The starting design is an antibody Fv set against a 4-fold beta flower domain-containing protein from Chloroflexota. Every structure and binding outcome here is a computational prediction, not a measurement.

Target sequence: MNTRGIYDRDGEVFGYVAGNQVFTLEGVLTGVIRDRVIYDLENERRWQIDGDALVNIRGEVEGYLGAPVSRDEW

Starting design: VH: EVQLQQSGPGLVKPSQTLSLTCAISGDSISSTSRAWNWIRQSPSRGLEWLGRTFYRSKWTNDYAVSVKSRITINPDTSKNQFSLQLNSVTPEDTAVYYCARLIGSWPIPSPFGGLGVWGQGTMVTVSS VL: QAVVTQPASVSGSPGQSITISCTGTSSDIRGLPIISWYQQHPGKAPKLIIYEDDERPSGISYRFSGSKSGNTASLTISGLQAEDEANYYCSSLYGGYSFGGGTKVTVL

Predicted starting complex, target first:
């Protein structure tokens, strides 16, 4: 499963994408991805994924997806 | 080899504080890729996650809602260990208590790795 | 509050495959959050056998496989062996971990 951090425009991580699901930093499910659109838990459109950019309904970039994380099972 | 070794008393009287310690060998408690957890198991309640502590620029604690008012988890970096304190115990707190380490991730920690290393367990009975 | 449910028991004969289900108690289009599976023999601590729905930690036999679809995750044990007789728990990530009630696997 590919896990990627969600970064704000200042480069601070504030969530995760894991598979087709979106989580807070604490691991609380907060959204789902369908057809490169992130929906919230009320099934309302939150962001369009354009490349690595997260674009809100007003067309503004609010964040970016980072590279897939690596595991350290050691 | 990473190992978690638990210690603490197995009998606690009602209304007192349950205190357990988990010592870490083969890893550092200050690793930014890990999280340090407490879990308990009883016949009536099954497996129950209690909380975790981890270091991300500062020490952070997350606690299960069911025990949040009574629980404290403290890291001790000088001894490379972490503790559980559960206040005001009742017989319903009788369980085997486990500490466990989360599988780590880079470049940022993530909660998704599962609990890969477990302590041996400590049976704690709450009784008069 | 259990977030996931499991059957109480599953049995199979040596060499067969069995499947243990882990189903969310609230069904919706979001699907079941990330799942881990643990094996526990009597008197022992749980042992992680699957994480991130289908990843095997180092040292876990390929006979164990995980899958998830919609509101249900599954653990499949192929080539069932006597040492697979144990309790199996799924856990779901909801900030912390929510464990299922466990499934006792009996090898006939």
């Amino acid at each position: 499963m590919n896990t990627r951090g969600i970064y704000d425009r200042d480069g601070e991580v504030f969530g995760y994408v894991a598979g087709n699901q979106v989580f807070t930093l604490e691991g609380v499910l907060t959204g789902v991805i369908r057809d490169r659109v992130i929906y919230d838990l009320e099934n309302e459109r939150r962001w369009q994924i354009d490349g690595d950019a997260l674009v809100n309904i007003r067309g503004e970039v609010e964040g970016y997806l980072g590279a897939p994380v690596s595991r350290d099972e050691w | 080899e990473v190992q978690l070794q638990q210690s603490g008393p197995g009998l606690v009287k009602p209304s007192q504080t349950l205190s357990l310690t988990c010592a870490i060998s083969g890893d550092s408690i200050s690793s930014t890729s890990r999280a340090w957890n407490w879990i308990r198991q009883s016949p009536s309640r099954g497996l129950e996650w209690l909380g975790r502590t981890f270091y991300r620029s500062k020490w952070t604690n997350d606690y299960a809602v069911s025990v949040k008012s009574r629980i404290t988890i403290n890291p001790d970096t000088s001894k490379n260990q972490f503790s559980l304190q559960l206040n005001s115990v009742t017989p319903e707190d009788t369980a085997v208590y486990y500490c466990a380490r989360l599988i780590g991730s880079w470049p940022i920690p993530s909660p998704f790795g599962g609990l890969g290393v477990w302590g041996q367990g400590t049976m704690v009975t709450v009784s008069s | 509050q259990a977030v996931v449910t499991q059957p109480a028991s599953v049995s199979g004969s040596p060499g067969q495959s069995i499947t243990i289900s882990c189903t969310g108690t609230s069904s919706d289009i979001r699907g079941l959050p990330i799942i881990s599976w643990y094996q526990q023999h009597p008197g022992k601590a749980p042992k992680l056998i699957i994480y991130e729905d289908d990843e095997r930690p180092s040292g876990i036999s390929y006979r164990f496989s995980g899958s998830k679809s919609g509101n249900t995750a599954s653990l499949t044990i192929s080539g069932l062996q006597a040492e697979d007789e144990a309790n199996y728990y799924c856990s779901s990530l909801y900030g912390g971990y929510s464990f299922g009630g466990g499934t006792k696997v009996t090898v006939l």

Numbering is sequential along each chain. H: marks the heavy chain, L: the light, and unprefixed residues belong to the target. CDR-H3 lies across Tyr16 and along the stretch from Val69 to Trp74, while the light chain meets Met1, Gln21, Phe23, Gly27, Arg71 and Glu73. Each design is compared with the reference, the best so far, initially this Fv.

## Design 1

H:Phe112 rests against Thr3, Tyr16, Ala18 and Phe23. L:Arg30 contacts Val32 and Leu41, and its backbone hydrogen-bonds to Gln21. Could H:F112V with L:R30F weaken the interaction?

Yes, it likely weakens it greatly, and no reliable pose emerges. Valine may underfill the ring's space, though either substitution could be responsible.

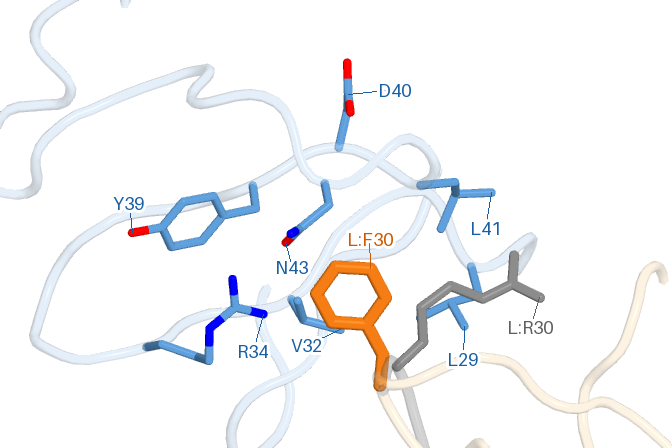
L:R30F overlaid on the reference pose near Val32 and Leu41, with the old side chain gray, the new orange and target residues blue. Only one of the repeated predictions is pictured each time, with dashes for its possible hydrogen bonds; some don't hold up in repeat predictions, and the text doesn't count them.

## Design 2

L:R30Y replaces the same arginine, and L:P33F a proline that grazes Gln21, Phe23 and Leu29. Does this variant hold on as well?

No, it is predicted to hold far less well, with its placement uncertain. Two added aromatic rings may crowd or reshape CDR-L1.

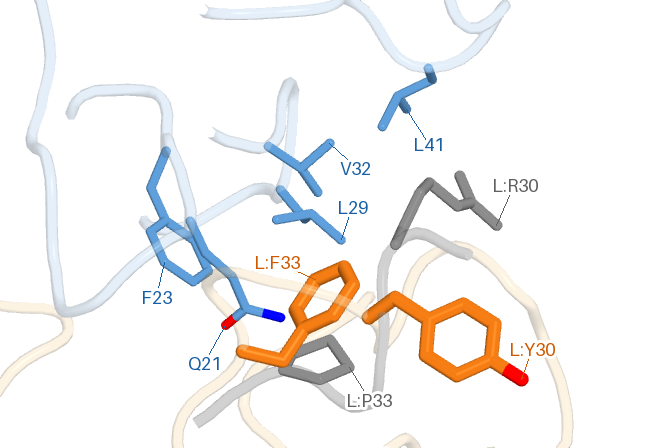
L:R30Y and L:P33F overlaid on the reference pose near Gln21, Phe23, Leu29 and Leu41.

## Design 3

H:Ser110 touches Tyr16 and hydrogen-bonds to Arg71, while L:Glu55 bonds to the Met1 backbone. Would H:S110N with L:E55P lose grip?

Yes, the modelled grip loosens sharply and the pose becomes unreliable. Asparagine may fit poorly beside Tyr16, or proline may distort CDR-L2.

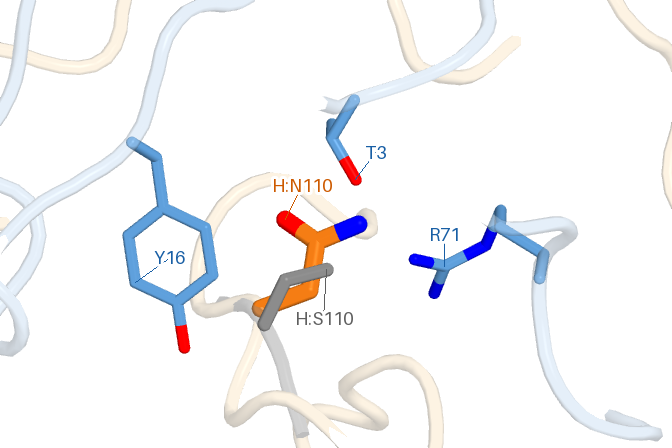
H:S110N with Thr3, Tyr16 and Arg71.

## Design 4

H:F112W enlarges the ring lying against Tyr16 and Phe23, and L:Y94T replaces a tyrosine that brushes Gly27. Could they weaken binding?

Yes, the expected loss is large, with no dependable pose. Tryptophan may be too bulky, or the tyrosine may have been supporting CDR-L3.

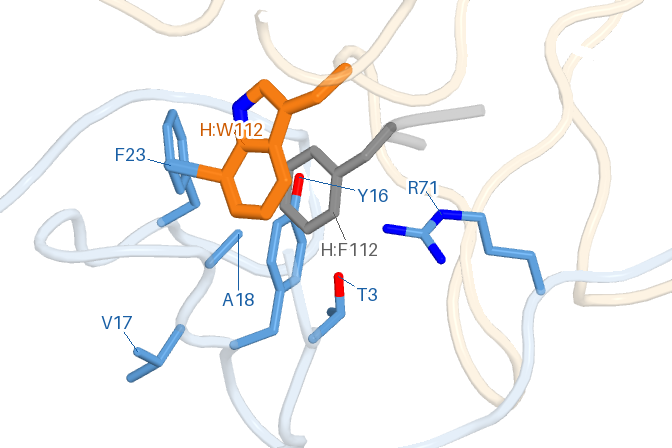
H:F112W with Thr3, Tyr16, Ala18 and Phe23.

## Design 5

H:Ser33 skims Asp72, while L:Glu52 touches Met1 and forms a salt bridge with Arg71. Does H:S33R with L:E52Y keep the same hold?

No, the computed hold is much poorer, and the Fv finds no clear position. Tyrosine cannot balance Arg71's charge, which may contribute.

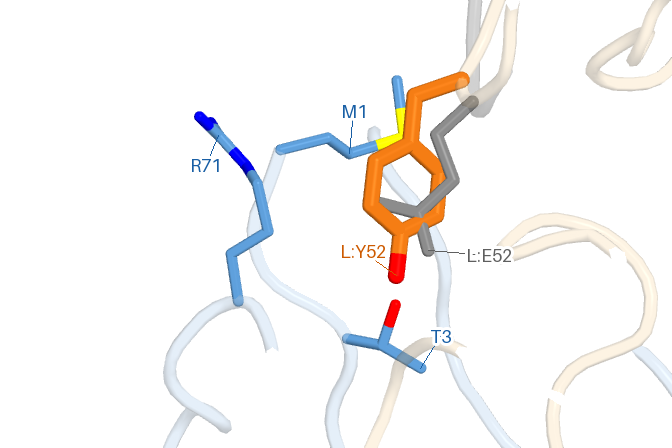
L:E52Y with Met1, Thr3 and Arg71.

## Design 6

H:Arg34 forms a salt bridge with Asp72 and hydrogen-bonds to the Asp72 and Trp74 backbones. L:Ile34 nestles against Met1 and Phe23. Would H:R34K with L:I34R lose grip?

Yes, a steep drop is predicted, without a convincing pose. Lysine keeps the charge but lacks arginine's forked bonding group, and the new arginine brings charge to a greasy patch. Either may matter.

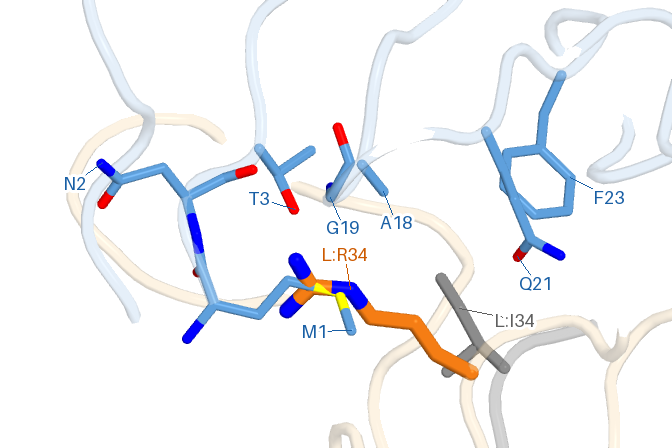
L:I34R overlaid on the reference pose near Met1, Ala18 and Phe23.

## Design 7

H:S33A trims the serine beside Asp72, and L:D53Q replaces an aspartate resting on Met1. Could this pair weaken the interaction?

Yes, it probably weakens it severely, leaving the pose unresolved. The modest original contacts do not explain so large an effect.

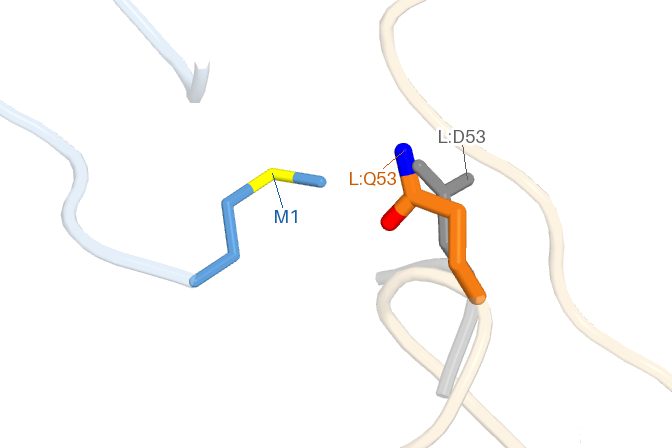
L:D53Q overlaid on the reference pose beside Met1.

## Design 8

H:F112Q replaces the ring beside Tyr16 and Phe23, and L:L93P a leucine contacting Gly27. Does the variant hold on as well?

No, its predicted hold is far weaker and its position unclear. Glutamine may be too polar here, and proline may bend CDR-L3.

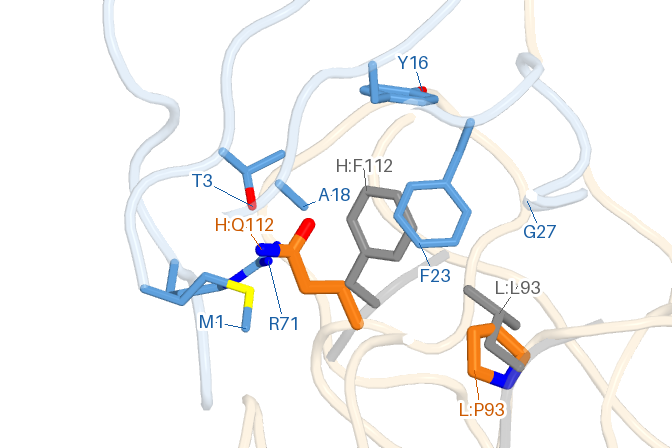
H:F112Q and L:L93P overlaid on the reference pose near Tyr16, Phe23 and Gly27.

## Design 9

H:Arg52 hydrogen-bonds to the Glu26 backbone, and H:Gly104 pairs backbone to backbone with Asp72. Would H:R52N with H:G104A lose grip?

Yes, the modelled grip is much looser, with no trustworthy pose. Asparagine may fall short of Glu26, or alanine's methyl may disturb the backbone pairing.

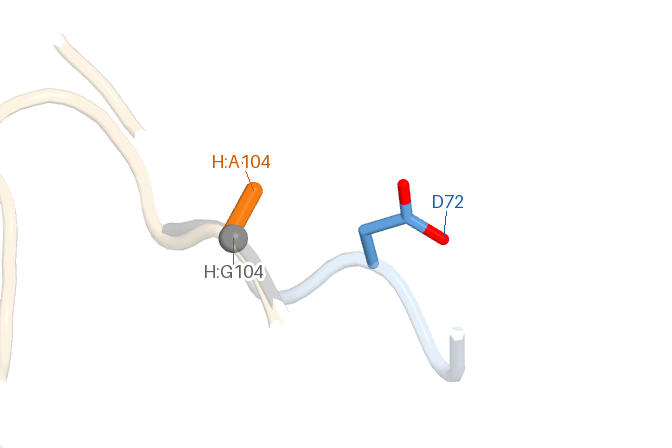
H:G104A beside Asp72.

## Design 10

H:Phe112 and L:Ile34 both lean on Phe23, the former also on Tyr16 and the latter on Met1. Could H:F112E with L:I34W weaken binding?

Yes, it likely weakens it drastically, and no clear pose results. This largely nonpolar patch may reject the charge, the added bulk or both.

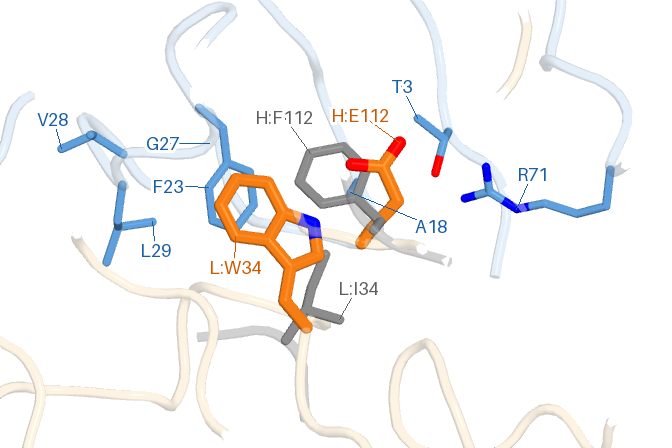
H:F112E and L:I34W overlaid on the reference pose near Thr3, Ala18 and Phe23.

## Design 11

H:Ile103 lies against Glu73, and H:Ile108 against Val13 and Tyr16. Does H:I103L with H:I108A preserve the hold?

No, it is expected to hold far less well, and its placement is doubtful. Alanine may offer too little surface, and leucine's different branching may unsettle CDR-H3.

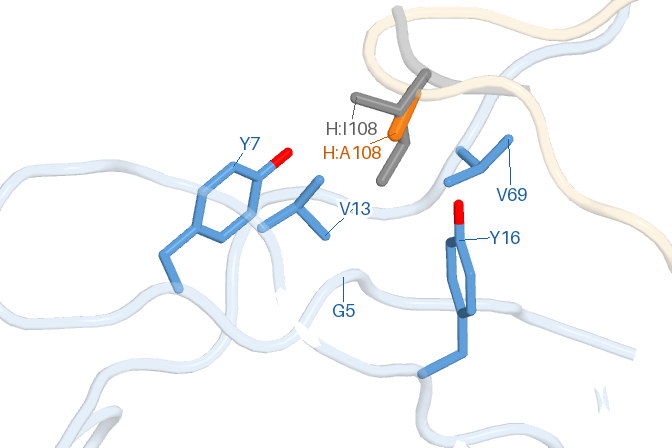
H:I108A with Val13, Tyr16 and Val69.

## Design 12

L:Leu32 bonds through its backbone to Gln21, and L:Arg56 only grazes Glu73. Would L:L32R with L:R56K lose grip?

Yes, the computed grip loosens greatly, with no settled pose. The contacts offer no clear reason, since arginine could make the same backbone bond.

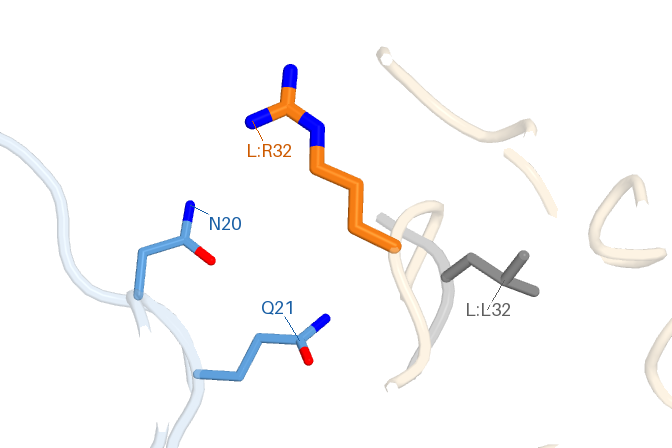
L:L32R overlaid on the reference pose near Asn20 and Gln21.

## Design 13

H:Gly26 brushes Trp74, and L:Glu55 hydrogen-bonds to the Met1 backbone. Could H:G26A with L:E55T weaken the interaction?

Unlikely; predicted binding stays similar, and the reference is retained. H:Ala26 makes no lasting contact, L:Thr55 merely skims Met1, and H:Arg101 loses its bond to the Trp74 backbone. New hydrogen bonds may compensate: L:Glu52 to Thr3, L:Ser58 to Trp74 and L:Lys68 to Gln21. The glutamate's bond to Met1 thus seems dispensable, so its loss alone probably does not explain design 3.

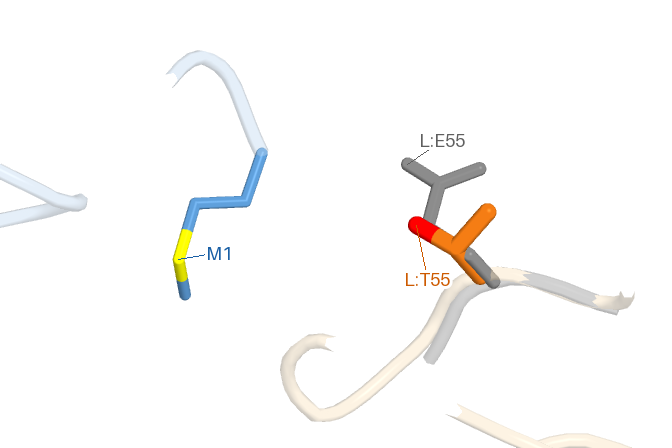
L:E55T beside Met1.

## Design 14

H:Pro109 bonds through its backbone to Tyr16, while H:Ser110 touches Tyr16 and hydrogen-bonds to Arg71. Does H:P109L with H:S110T hold on as well?

Yes, it is predicted to hold better, and it becomes the reference. H:Leu109 keeps the backbone bond. H:Thr110 gives up the Arg71 bond but packs against both Tyr16 and Val69. Elsewhere, L:Leu93 gains Phe23, H:Ser105 leaves Val69 and Arg71, and L:Arg30 leaves Val32.

Threonine's methyl may suit this nonpolar surface in a way asparagine's amide does not, and removing proline may relax the loop. Neither substitution is tested alone.

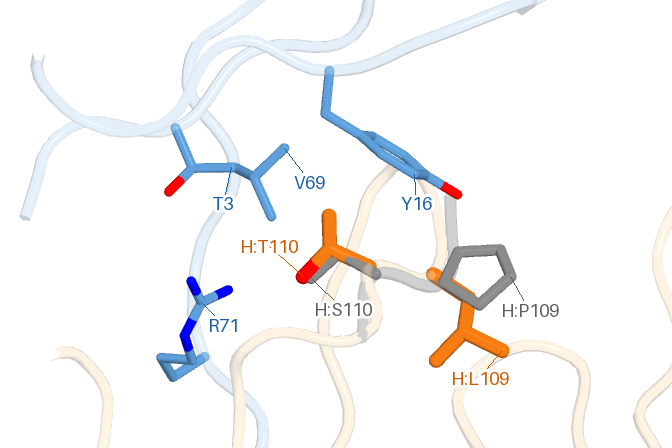
H:S110T and H:P109L with Tyr16, Val69 and Arg71.

## Design 15

In the new reference, H:Gly26 still only brushes Trp74, and H:Ile108 contacts Tyr16 and Val69. Would H:G26V with H:I108V lose grip?

No, the modelled grip tightens, and this becomes the reference, carrying all four substitutions. H:Val26 packs against Trp74, H:Val108 settles on Val13, and L:Arg30 regains Val32.

Valine at H:26 seems long enough to reach the tryptophan, as alanine is not. At H:108 it keeps a branched, nonpolar shape that alanine lacks. Their separate contributions remain unknown.

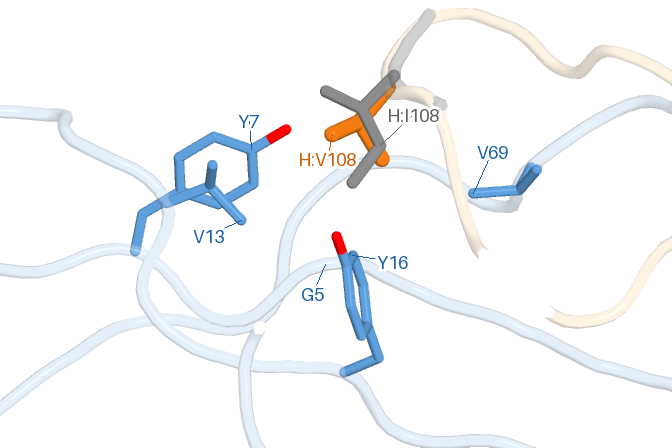
H:I108V with Val13, Tyr16 and Val69.

## Design 16

H:Phe112 still meets Thr3, Tyr16, Ala18 and Phe23, while H:Gly113 has no stable target contact. Could H:F112N with H:G113Y weaken binding?

Yes, the expected weakening is large, and the pose is unreliable. Asparagine probably cannot replace the ring's packing, and tyrosine may crowd the loop. The reference stands.

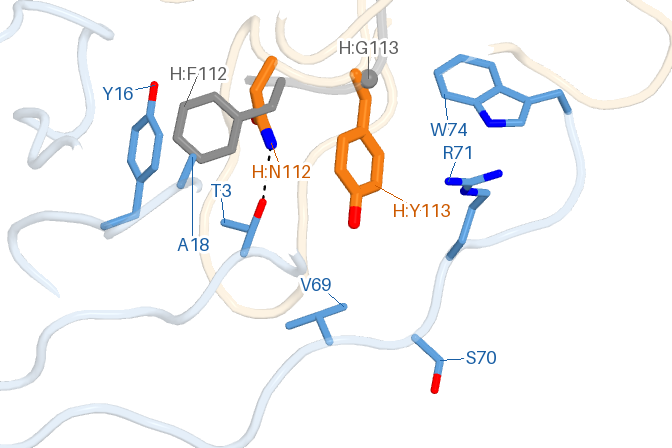
H:F112N and H:G113Y with Thr3, Tyr16, Ala18 and Arg71.

## Design 17

H:Arg34 retains its salt bridge to Asp72 and its bonds to the Asp72 and Trp74 backbones. H:Arg56 hydrogen-bonds to Tyr16. Does H:R34I with H:R56W hold on as well?

No, the predicted hold is far weaker, with no credible pose. Isoleucine can make none of those side-chain bonds, a plausible cause, though the bulky tryptophan may also interfere.

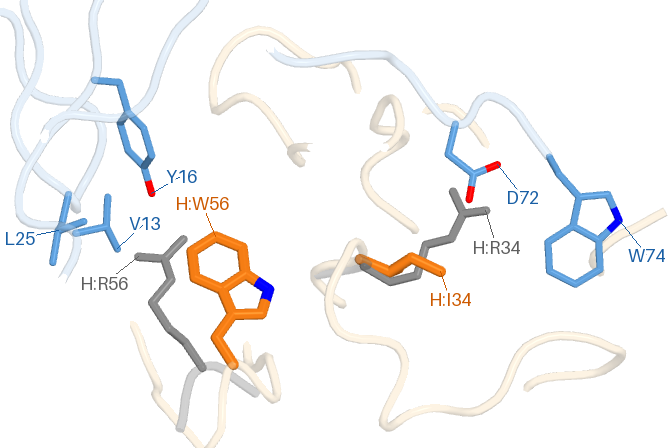
H:R56W and H:R34I overlaid on the reference pose near Tyr16, Asp72 and Trp74.

## What the predictions favor

Design 15 is the best overall, carrying H:G26V, H:I108V, H:P109L and H:S110T. It is predicted to bind far better than the start, with a confidently modelled interface.

Final design: VH: EVQLQQSGPGLVKPSQTLSLTCAISVDSISSTSRAWNWIRQSPSRGLEWLGRTFYRSKWTNDYAVSVKSRITINPDTSKNQFSLQLNSVTPEDTAVYYCARLIGSWPVLTPFGGLGVWGQGTMVTVSS VL: QAVVTQPASVSGSPGQSITISCTGTSSDIRGLPIISWYQQHPGKAPKLIIYEDDERPSGISYRFSGSKSGNTASLTISGLQAEDEANYYCSSLYGGYSFGGGTKVTVL

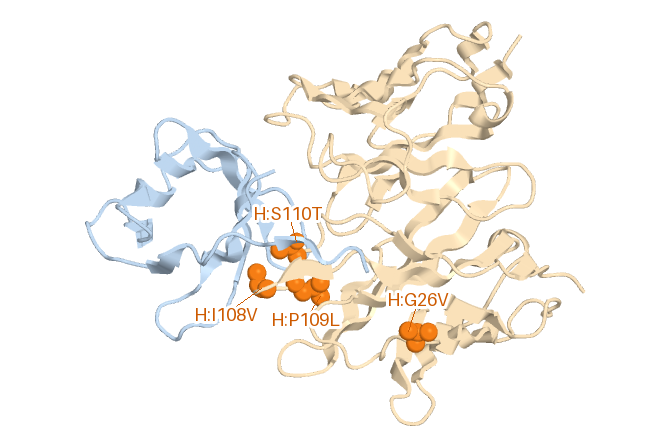
The final complex, with the target pale blue, the binder pale orange and side chains that differ from the start as orange spheres.

The predictions favor a nonpolar center, with phenylalanine at H:112 against Thr3, Tyr16, Ala18 and Phe23, and isoleucine at L:34 against Met1, Ala18 and Phe23. Around it, they favor compact branched side chains: valine at H:108 for Val13, threonine at H:110 for Tyr16 and Val69, and valine at H:26 for Trp74. Leucine at H:109 preserves the backbone bond to Tyr16.

They also favor keeping arginine at H:34 for Asp72, glutamate at L:52 for Arg71, and the CDR-H3 backbone pairing with Ser70 and Asp72, while L:55 tolerates threonine. Because substitutions always come in pairs, these preferences are inferences. The changes to avoid appear to be replacing H:Phe112, breaking those salt bridges, adding charge or bulk beside Phe23, and putting new prolines or large rings into the light-chain loops.